Side-chain replacements in a nanobody against a UPF0102 protein

The chemical problem at this site was how to cover exposed hydrophobic side chains while also accommodating the charged groups and open backbone lying among them. Burying a leucine or phenylalanine is generally favorable, but taking water away from a neighboring glutamate has a cost unless the binder supplies a partner. The target was the UPF0102 protein SAMN02745126_04698 from Pseudomonadota, and the binder was a nanobody.

Target sequence: MTTETRQKAHRLGHTAEWRAVWRLRLAGYSIIARRYKTKLGEIDIVARRGSVLAFVEVKARADLETAAFALHGRQFGRVARAASLFVARHPQYAAHSLRFDAVLVVGMWPRHLPDVWRAPE

Starting nanobody: DVQLQASGGGSVQAGGSLRLSCVASQNISRMLMMGWYRQVPGSQRERVALILRDITDYAGSVEGRFTISRDNAKNSIYLQMNNLKPEDSAVYYCRALYRGPYWGQGTQVTVSS

Backbone model:
């Protein structure tokens, strides 16, 4: 990957995060945190609507298929552990329903996918 | 594992219609994405239509003619193919993305002039 191509991909990721924030706010979510980093993992967006606390992964790709495969490759365990630390450090959310979401940005268009990771039943 | 069974292929004259079905062995409401791909001998498989929750996506060559749909109660997705053209002739494959990617066996679609 050339330097110019890497820089273009980085700018697209930054723009994708802003588009994801916009999409979530339009759906009535409050943005609690962005790029929440812990030693156990990182969460792209933490958002809240009513009693739901959503931990959101953002994937930006040129097409839906590529975005879906990128989301599939993300390790749920690290996201779940980071979410547990978030809740431990913010006890005001202890009673909230925790949900793991994605926003897929296909081209420039954000699409919100609620509840994309579920524990095995 | 997920097993996918595609059916509904056959021979039809140009301008005709076919409906493909794909039945999954597990609850499709839990799958991240499902879709239809097709392959002509000597070529790579190409995307035809995808469904991810309520989002649908089509290859440009089939948009307006093909419709993908989902029936969670029957654990099935469908591909309604209208106004078929000879260039739509291919083996059609169902695909699912769950904990990993899964392919169904192909069903042949042949469109004659």
């Amino acid at each position: 990957m050339t330097t110019e191509t890497r820089q273009k991909a980085h700018r697209l990721g930054h723009t994708a995060e802003w588009r994801a924030v916009w999409r979530l706010r339009l759906a009535g979510y409050s943005i609690i945190a962005r790029r929440y980093k812990t030693k156990l993992g990182e969460i792209d967006i933490v958002a809240r609507r009513g009693s739901v606390l959503a931990f959101v992964e953002v994937k930006a790709r040129a097409d839906l298929e590529t975005a879906a495969f990128a989301l599939h490759g993300r390790q749920f365990g690290r996201v779940a552990r980071a979410a547990s630390l978030f809740v431990a450090r913010h006890p005001q959310y202890a009673a909230h329903s925790l949900r793991f979401d994605a926003v897929l940005v296909v081209g420039m268009w954000p699409r919100h996918l609620p509840d994309v990771w579920r524990a095995p039943e | 594992d997920v097993q996918l069974q595609a059916s509904g292929g056959g021979s039809v004259q140009a301008g005709g219609s076919l409906r493909l079905s794909c039945v999954a062995s597990q609850n499709i409401s839990r799958m991240l994405m499902m879709g239809w791909y097709r392959q002509v001998p000597g070529s790579q498989r190409e995307r035809v239509a995808l469904i991810l929750r309520d989002i649908t996506d089509y290859a440009g060559s089939v948009e307006g003619r093909f419709t993908i749909s989902r029936d969670n109660a029957k654990n099935s997705i469908y591909l309604q193919m209208n106004n078929l053209k000879p260039e739509d002739s291919a083996v059609y494959y169902c695909r699912a993305l769950y904990r990993g990617p899964y392919w169904g066996q192909g069903t042949q679609v042949t469109v004659s002039s």

All structures, and every judgment of whether a replacement raised, lowered or preserved binding, were computed and not measured. Numbering is sequential along each chain and follows no antibody scheme.

On the target, a helical stretch presented L64, E65, A68, F69, L71 and H72, beside a strand from R111 to L113 that led into a loop from P114 to R118. The nanobody met the helical stretch mainly with CDR1 and CDR3, while CDR2 reached across to the strand and loop. Each variant was made from the best design so far, called the parent, and replaced it only by ranking higher.

The first variant was R99K in CDR3, where the arginine's backbone formed a hydrogen bond with target H72. It ranked about level with the parent and was not kept. Lysine made the same bond, which suggested that one long, positive side chain could stand in for another when the contact ran through the main chain.

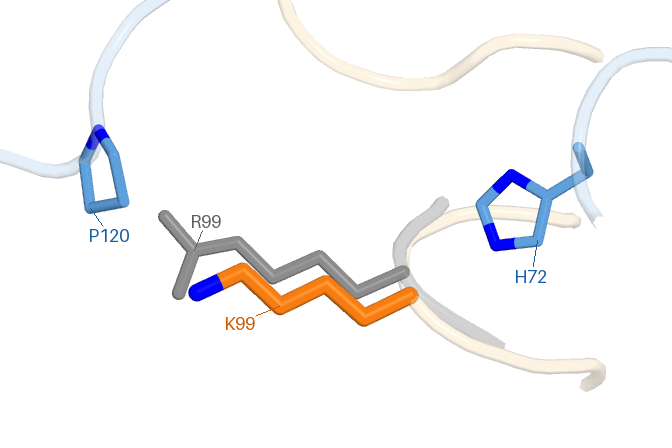
R99K is shown with the old side chain in gray, the new one in orange, and target H72 and P120 in blue. These views use one predicted model apiece and draw its polar contacts as dashes; the text follows the consensus of the predictions, so the two can differ.

L97F replaced a CDR3 leucine that rested against target A68, F69 and H72. The modelled interaction got weaker. The variant could not be placed reliably on the target, so its contacts were unknown. Phenylalanine is also hydrophobic, but its broad, rigid ring may have fitted this part of the helix less well.

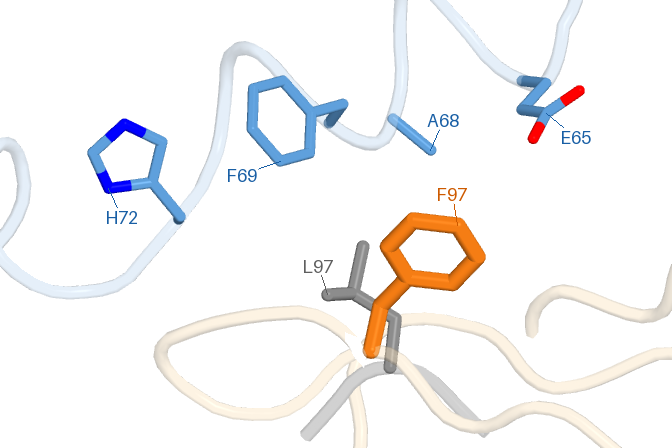
L97F is shown beside target E65, A68, F69 and H72.

L52V and R53Q came together in CDR2. The leucine had touched target L64 and L113, and the arginine had hydrogen-bonded to the backbone of target P114 and D115. This variant scored above the starting design and became the parent. Valine still reached both leucines, while glutamine kept the bond to P114, gave up the one to D115 and lay against L113. The shorter side chains may have let CDR2 settle more snugly on the strand, but neither replacement could be credited alone.

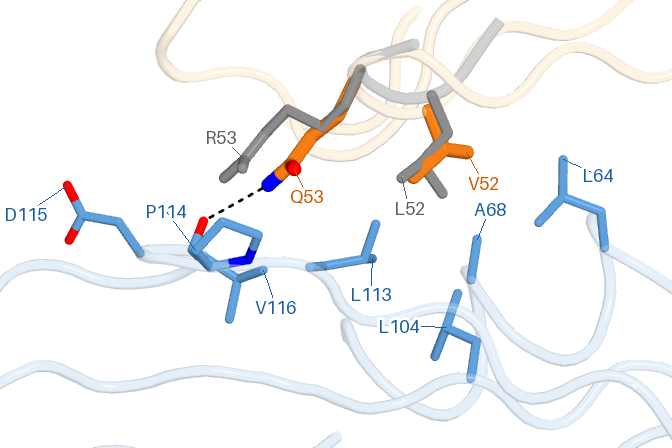
L52V and R53Q appear with nearby target residues, including L64, L113, P114 and D115.

R99Y returned to the CDR3 arginine whose main chain bonded to target H72. It ranked lower than the new parent. Tyrosine only grazed target H72, R118 and P120, and the backbone bonds to H72 were gone both here and at the neighboring nanobody residue Y98. The ring probably shifted the loop in a way that lysine had not, so even a backbone contact could depend on the side chain.

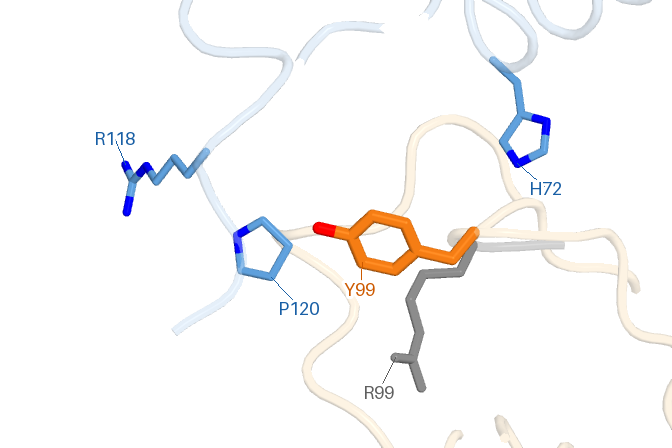
R99Y is drawn with target H72, R118 and P120.

L50D put aspartate in place of a CDR2 leucine that lay against target E65. By the model, the variant was far less likely to bind. No dependable arrangement of the complex emerged. Losing the leucine's packing was a plausible cause, perhaps compounded by placing a negative charge next to the glutamate.

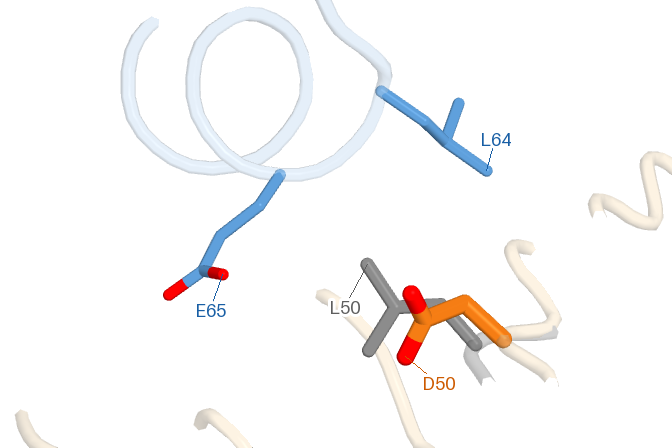
L50D is shown next to target L64 and E65.

L50R gave the same leucine position, beside target E65, a positive charge. It scored far below the parent, again with no trustworthy placement. Although arginine can pair with glutamate, nanobody Y37 and R95 already provided polar partners for E65. With both charges disfavored, position 50 seemed to depend on leucine's shape and nonpolar surface.

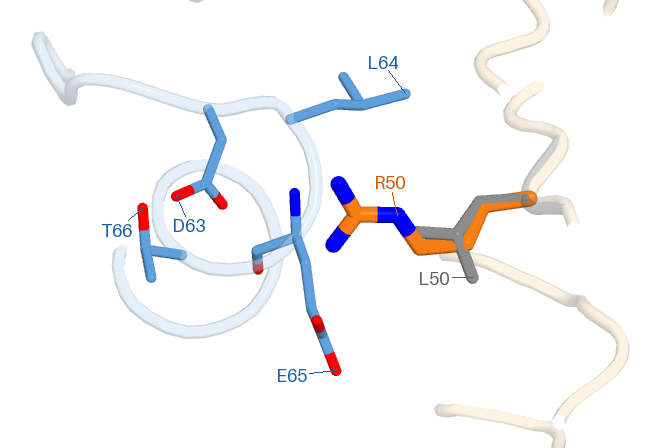
The L50R variant is laid onto the parent's pose, with target D63, L64, E65 and T66.

L50F and V52S were paired, enlarging the nanobody residue against target E65 and putting a small polar group where valine had touched target L64 and L113. The modelled interaction became much weaker, and its geometry was uncertain. The ring could have crowded the helix, or serine could have left the leucines poorly covered, and the pair did not separate these possibilities.

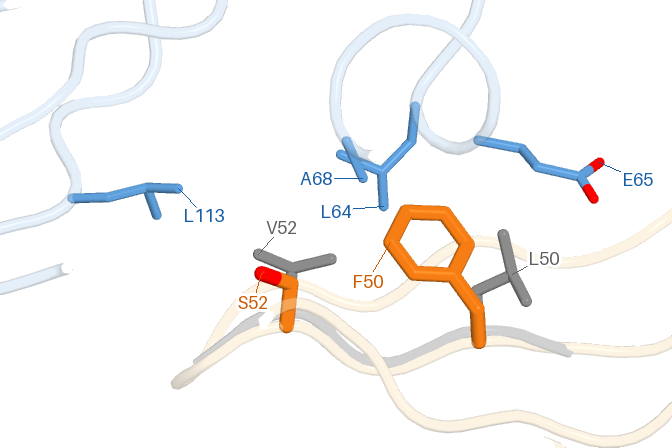
L50F and V52S are superimposed on the parent's pose near target L64, E65, A68 and L113.

R95H altered a CDR3 arginine that formed a salt bridge with target E65 and leaned on target F69. The variant ranked far lower and had no reliable docked structure. Histidine is shorter and mostly uncharged at neutral pH, so it probably lacked both the reach along F69 and the attraction to E65. Which loss mattered more was unclear.

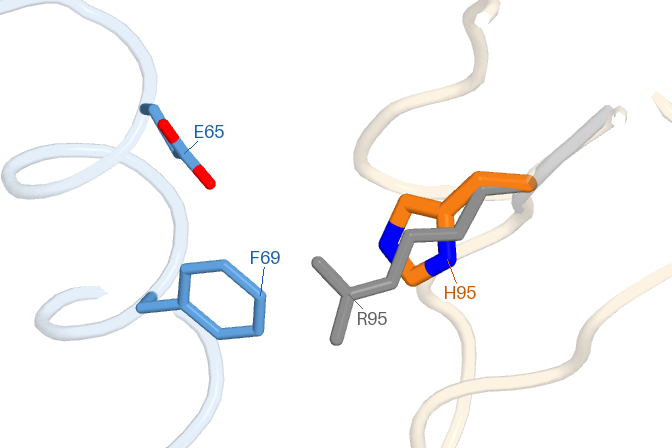
R95H appears with target E65 and F69.

L97T placed threonine where the CDR3 leucine met target A68, F69 and H72. Binding became much less likely by the model, which did not settle on a convincing complex. Threonine is shorter and partly polar, and presumably covered the patch poorly. Taken with L97F, this pointed to a need for both hydrophobicity and a particular size.

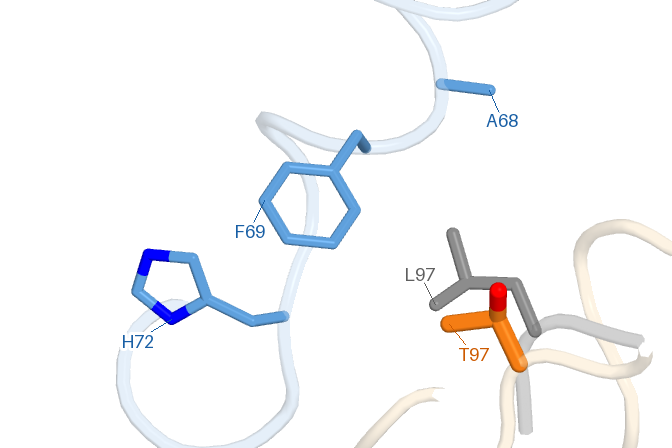
L97T is shown against target A68, F69 and H72.

V52E introduced glutamate at the CDR2 valine that contacted target L64 and L113. It scored far below the parent, and no new contacts could be assigned with confidence. A carboxylate between leucines would lose water without gaining a partner, a cost that nearby target R111 apparently could not offset.

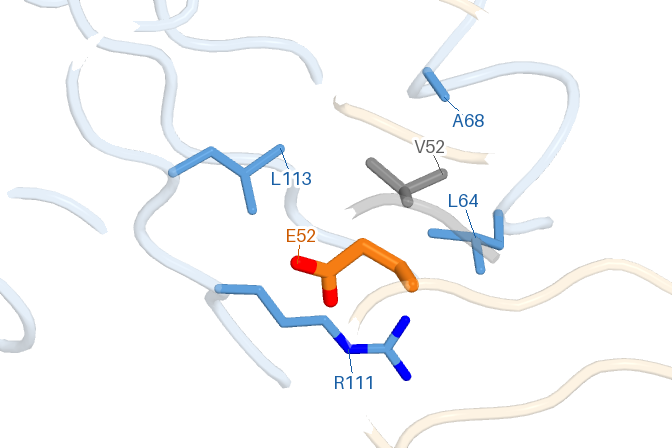
V52E is drawn among target L64, A68, R111 and L113.

R30Q in CDR1 was combined with Y98I in CDR3. In this parent the arginine had no consistent contact with the target, while the tyrosine's backbone bonded to target H72. The pair ranked much lower, with the binding mode unresolved. Isoleucine branches close to the backbone and might have distorted CDR3, but an effect of removing the arginine could not be excluded.

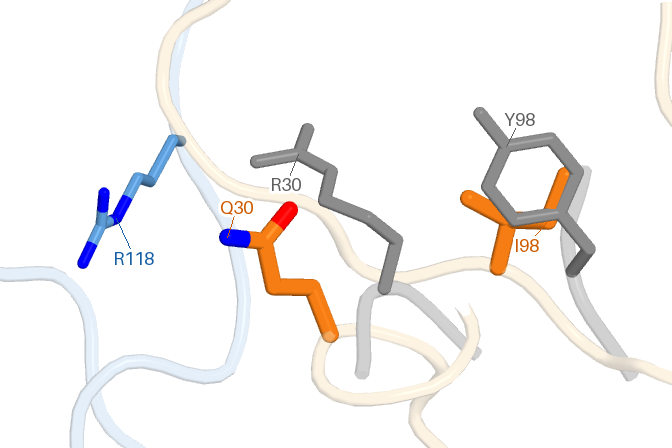
R30Q and Y98I are shown with target R118.

I55Q and L97E made two hydrophobic nanobody positions polar. The CDR2 isoleucine had touched target L64, R111 and L113, and the CDR3 leucine had covered target A68, F69 and H72. The modelled interaction weakened sharply, leaving no credible structure to inspect. A penalty for charge at position 97 would fit the earlier results there, although the share due to I55Q was unknown.

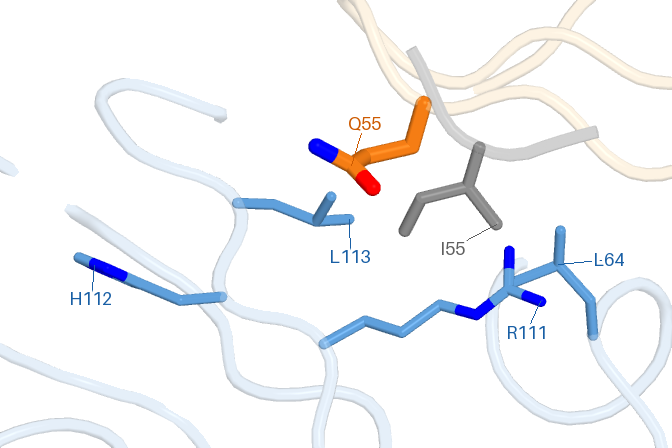
I55Q is shown near target L64, R111, H112 and L113.

V52F put an aromatic ring in place of the valine touching target L64 and L113. This variant was far less likely to bind, by the model, and could not be positioned with confidence. Since leucine and valine had both been accommodated, the likely explanation was a space that suited an aliphatic group but was too tight for a ring.

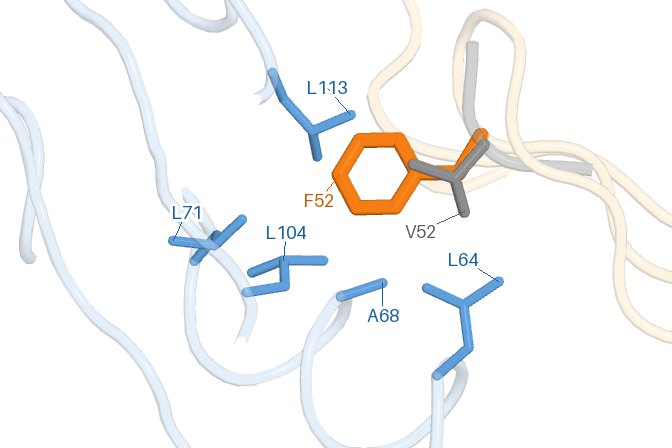
V52F appears among target L64, A68, L71, L104 and L113.

L50M and Y98K changed the CDR2 leucine against target E65 and the CDR3 tyrosine whose backbone bonded to target H72. Together they scored far below the parent, and their contacts remained undetermined. Flexible methionine may have packed less well than leucine, or the tyrosine ring may have been supporting CDR3. Both variants that replaced Y98 also carried another change, so its role stayed open.

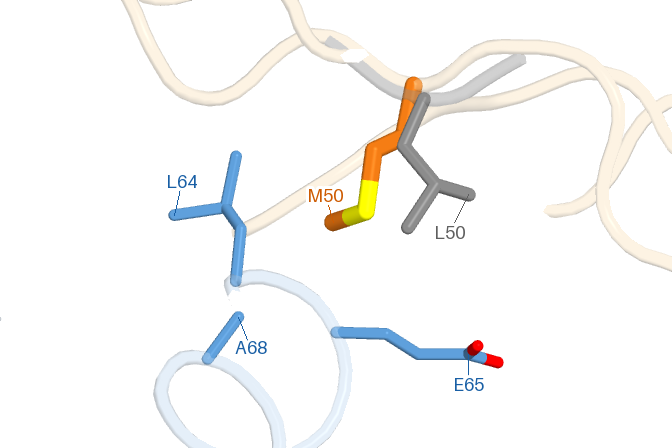
L50M is drawn with target L64, E65 and A68.

L32P replaced a CDR1 leucine that sat against target A68, L71 and H72. The variant ranked far lower and gave no reliable picture of the interface. Proline has less reach, lacks a backbone amide hydrogen and restricts the main chain, so it could have removed packing and bent the loop at once.

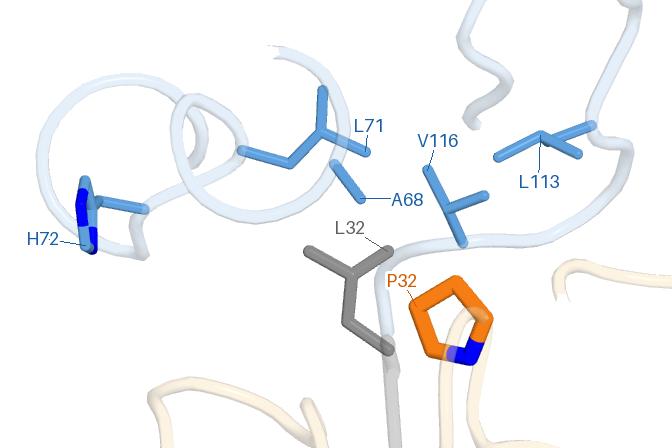
L32P is shown with target A68, L71, H72, L113 and V116.

G100F added a large side chain at a CDR3 glycine that only brushed target H72. The modelled interaction got stronger, and this variant became the parent, retaining L52V and R53Q. Phenylalanine also made only glancing contact with H72, so the contacts did not explain the gain. One possibility was that replacing a flexible glycine steadied the loop.

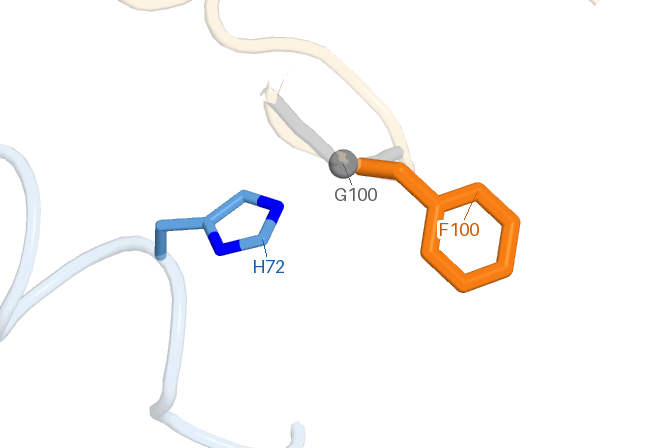
G100F is shown beside target H72.

I55Y changed the CDR2 isoleucine, which in this parent touched target L64 and R111. It ranked higher and was carried forward. Tyrosine lay against target R111 and L113 and hydrogen-bonded to the backbone of target H112. A ring tipped with a hydroxyl probably suited a strand offering both side-chain surface and exposed backbone. Elsewhere, the salt bridge from nanobody R95 to target E65 was lost, which suggested that the arginine's value did not rest on that pairing alone.

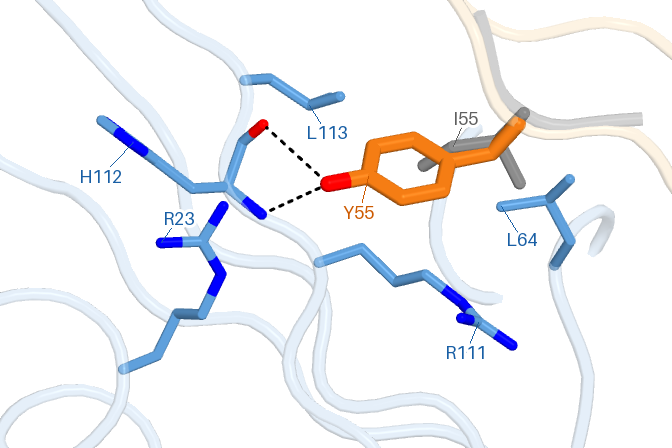
I55Y appears with target R23, L64, R111, H112 and L113.

P101A replaced a CDR3 proline that rested on target F69. The modelled interaction was essentially unchanged, and the parent was retained. Alanine touched F69 too, so a small nonpolar side chain seemed sufficient without proline's rigidity.

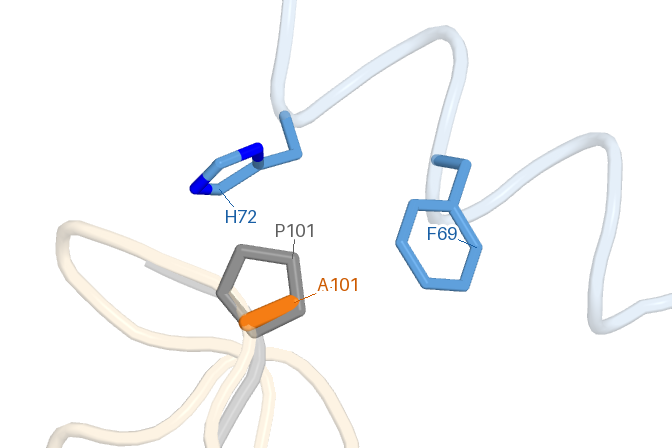
P101A is drawn with target F69 and H72.

The best design overall carried L52V, R53Q, I55Y and G100F. It ranked far above the starting nanobody, although its interface was predicted with only moderate confidence.

Final nanobody: DVQLQASGGGSVQAGGSLRLSCVASQNISRMLMMGWYRQVPGSQRERVALIVQDYTDYAGSVEGRFTISRDNAKNSIYLQMNNLKPEDSAVYYCRALYRFPYWGQGTQVTVSS

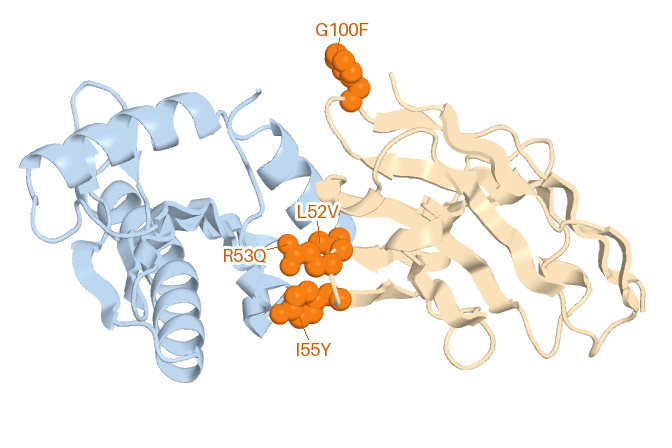
The whole final complex is shown with the target in pale blue, the nanobody in pale orange, and the side chains that differ from the start as orange spheres.

Against this target, the predictions favored closely fitted aliphatic side chains at the center of the interface. Nanobody L32 and L97, together with M33, covered the patch formed by target A68, F69, L71 and H72. Nanobody L50 lay against target E65, whose polar end had a hydrogen bond from framework Y37, and nanobody V52 spanned target L64 and L113. At nanobody position 95, arginine lying along target F69 was strongly preferred to histidine.

Around that center, the predictions favored side chains that could both pack and bond to the target's backbone: tyrosine at nanobody position 55, and glutamine at 53 in combination with V52. They also favored a CDR3 that kept the backbone of residues 98 and 99 bonded to target H72, with arginine or lysine at 99, phenylalanine over glycine at 100, and proline or alanine at 101. The replacements to avoid were proline at 32, either charge at 50, glutamate or phenylalanine at 52, a bulky ring or a small polar group at 97, and tyrosine at 99. Keeping Y98 was the cautious choice, since it was only ever replaced alongside another residue.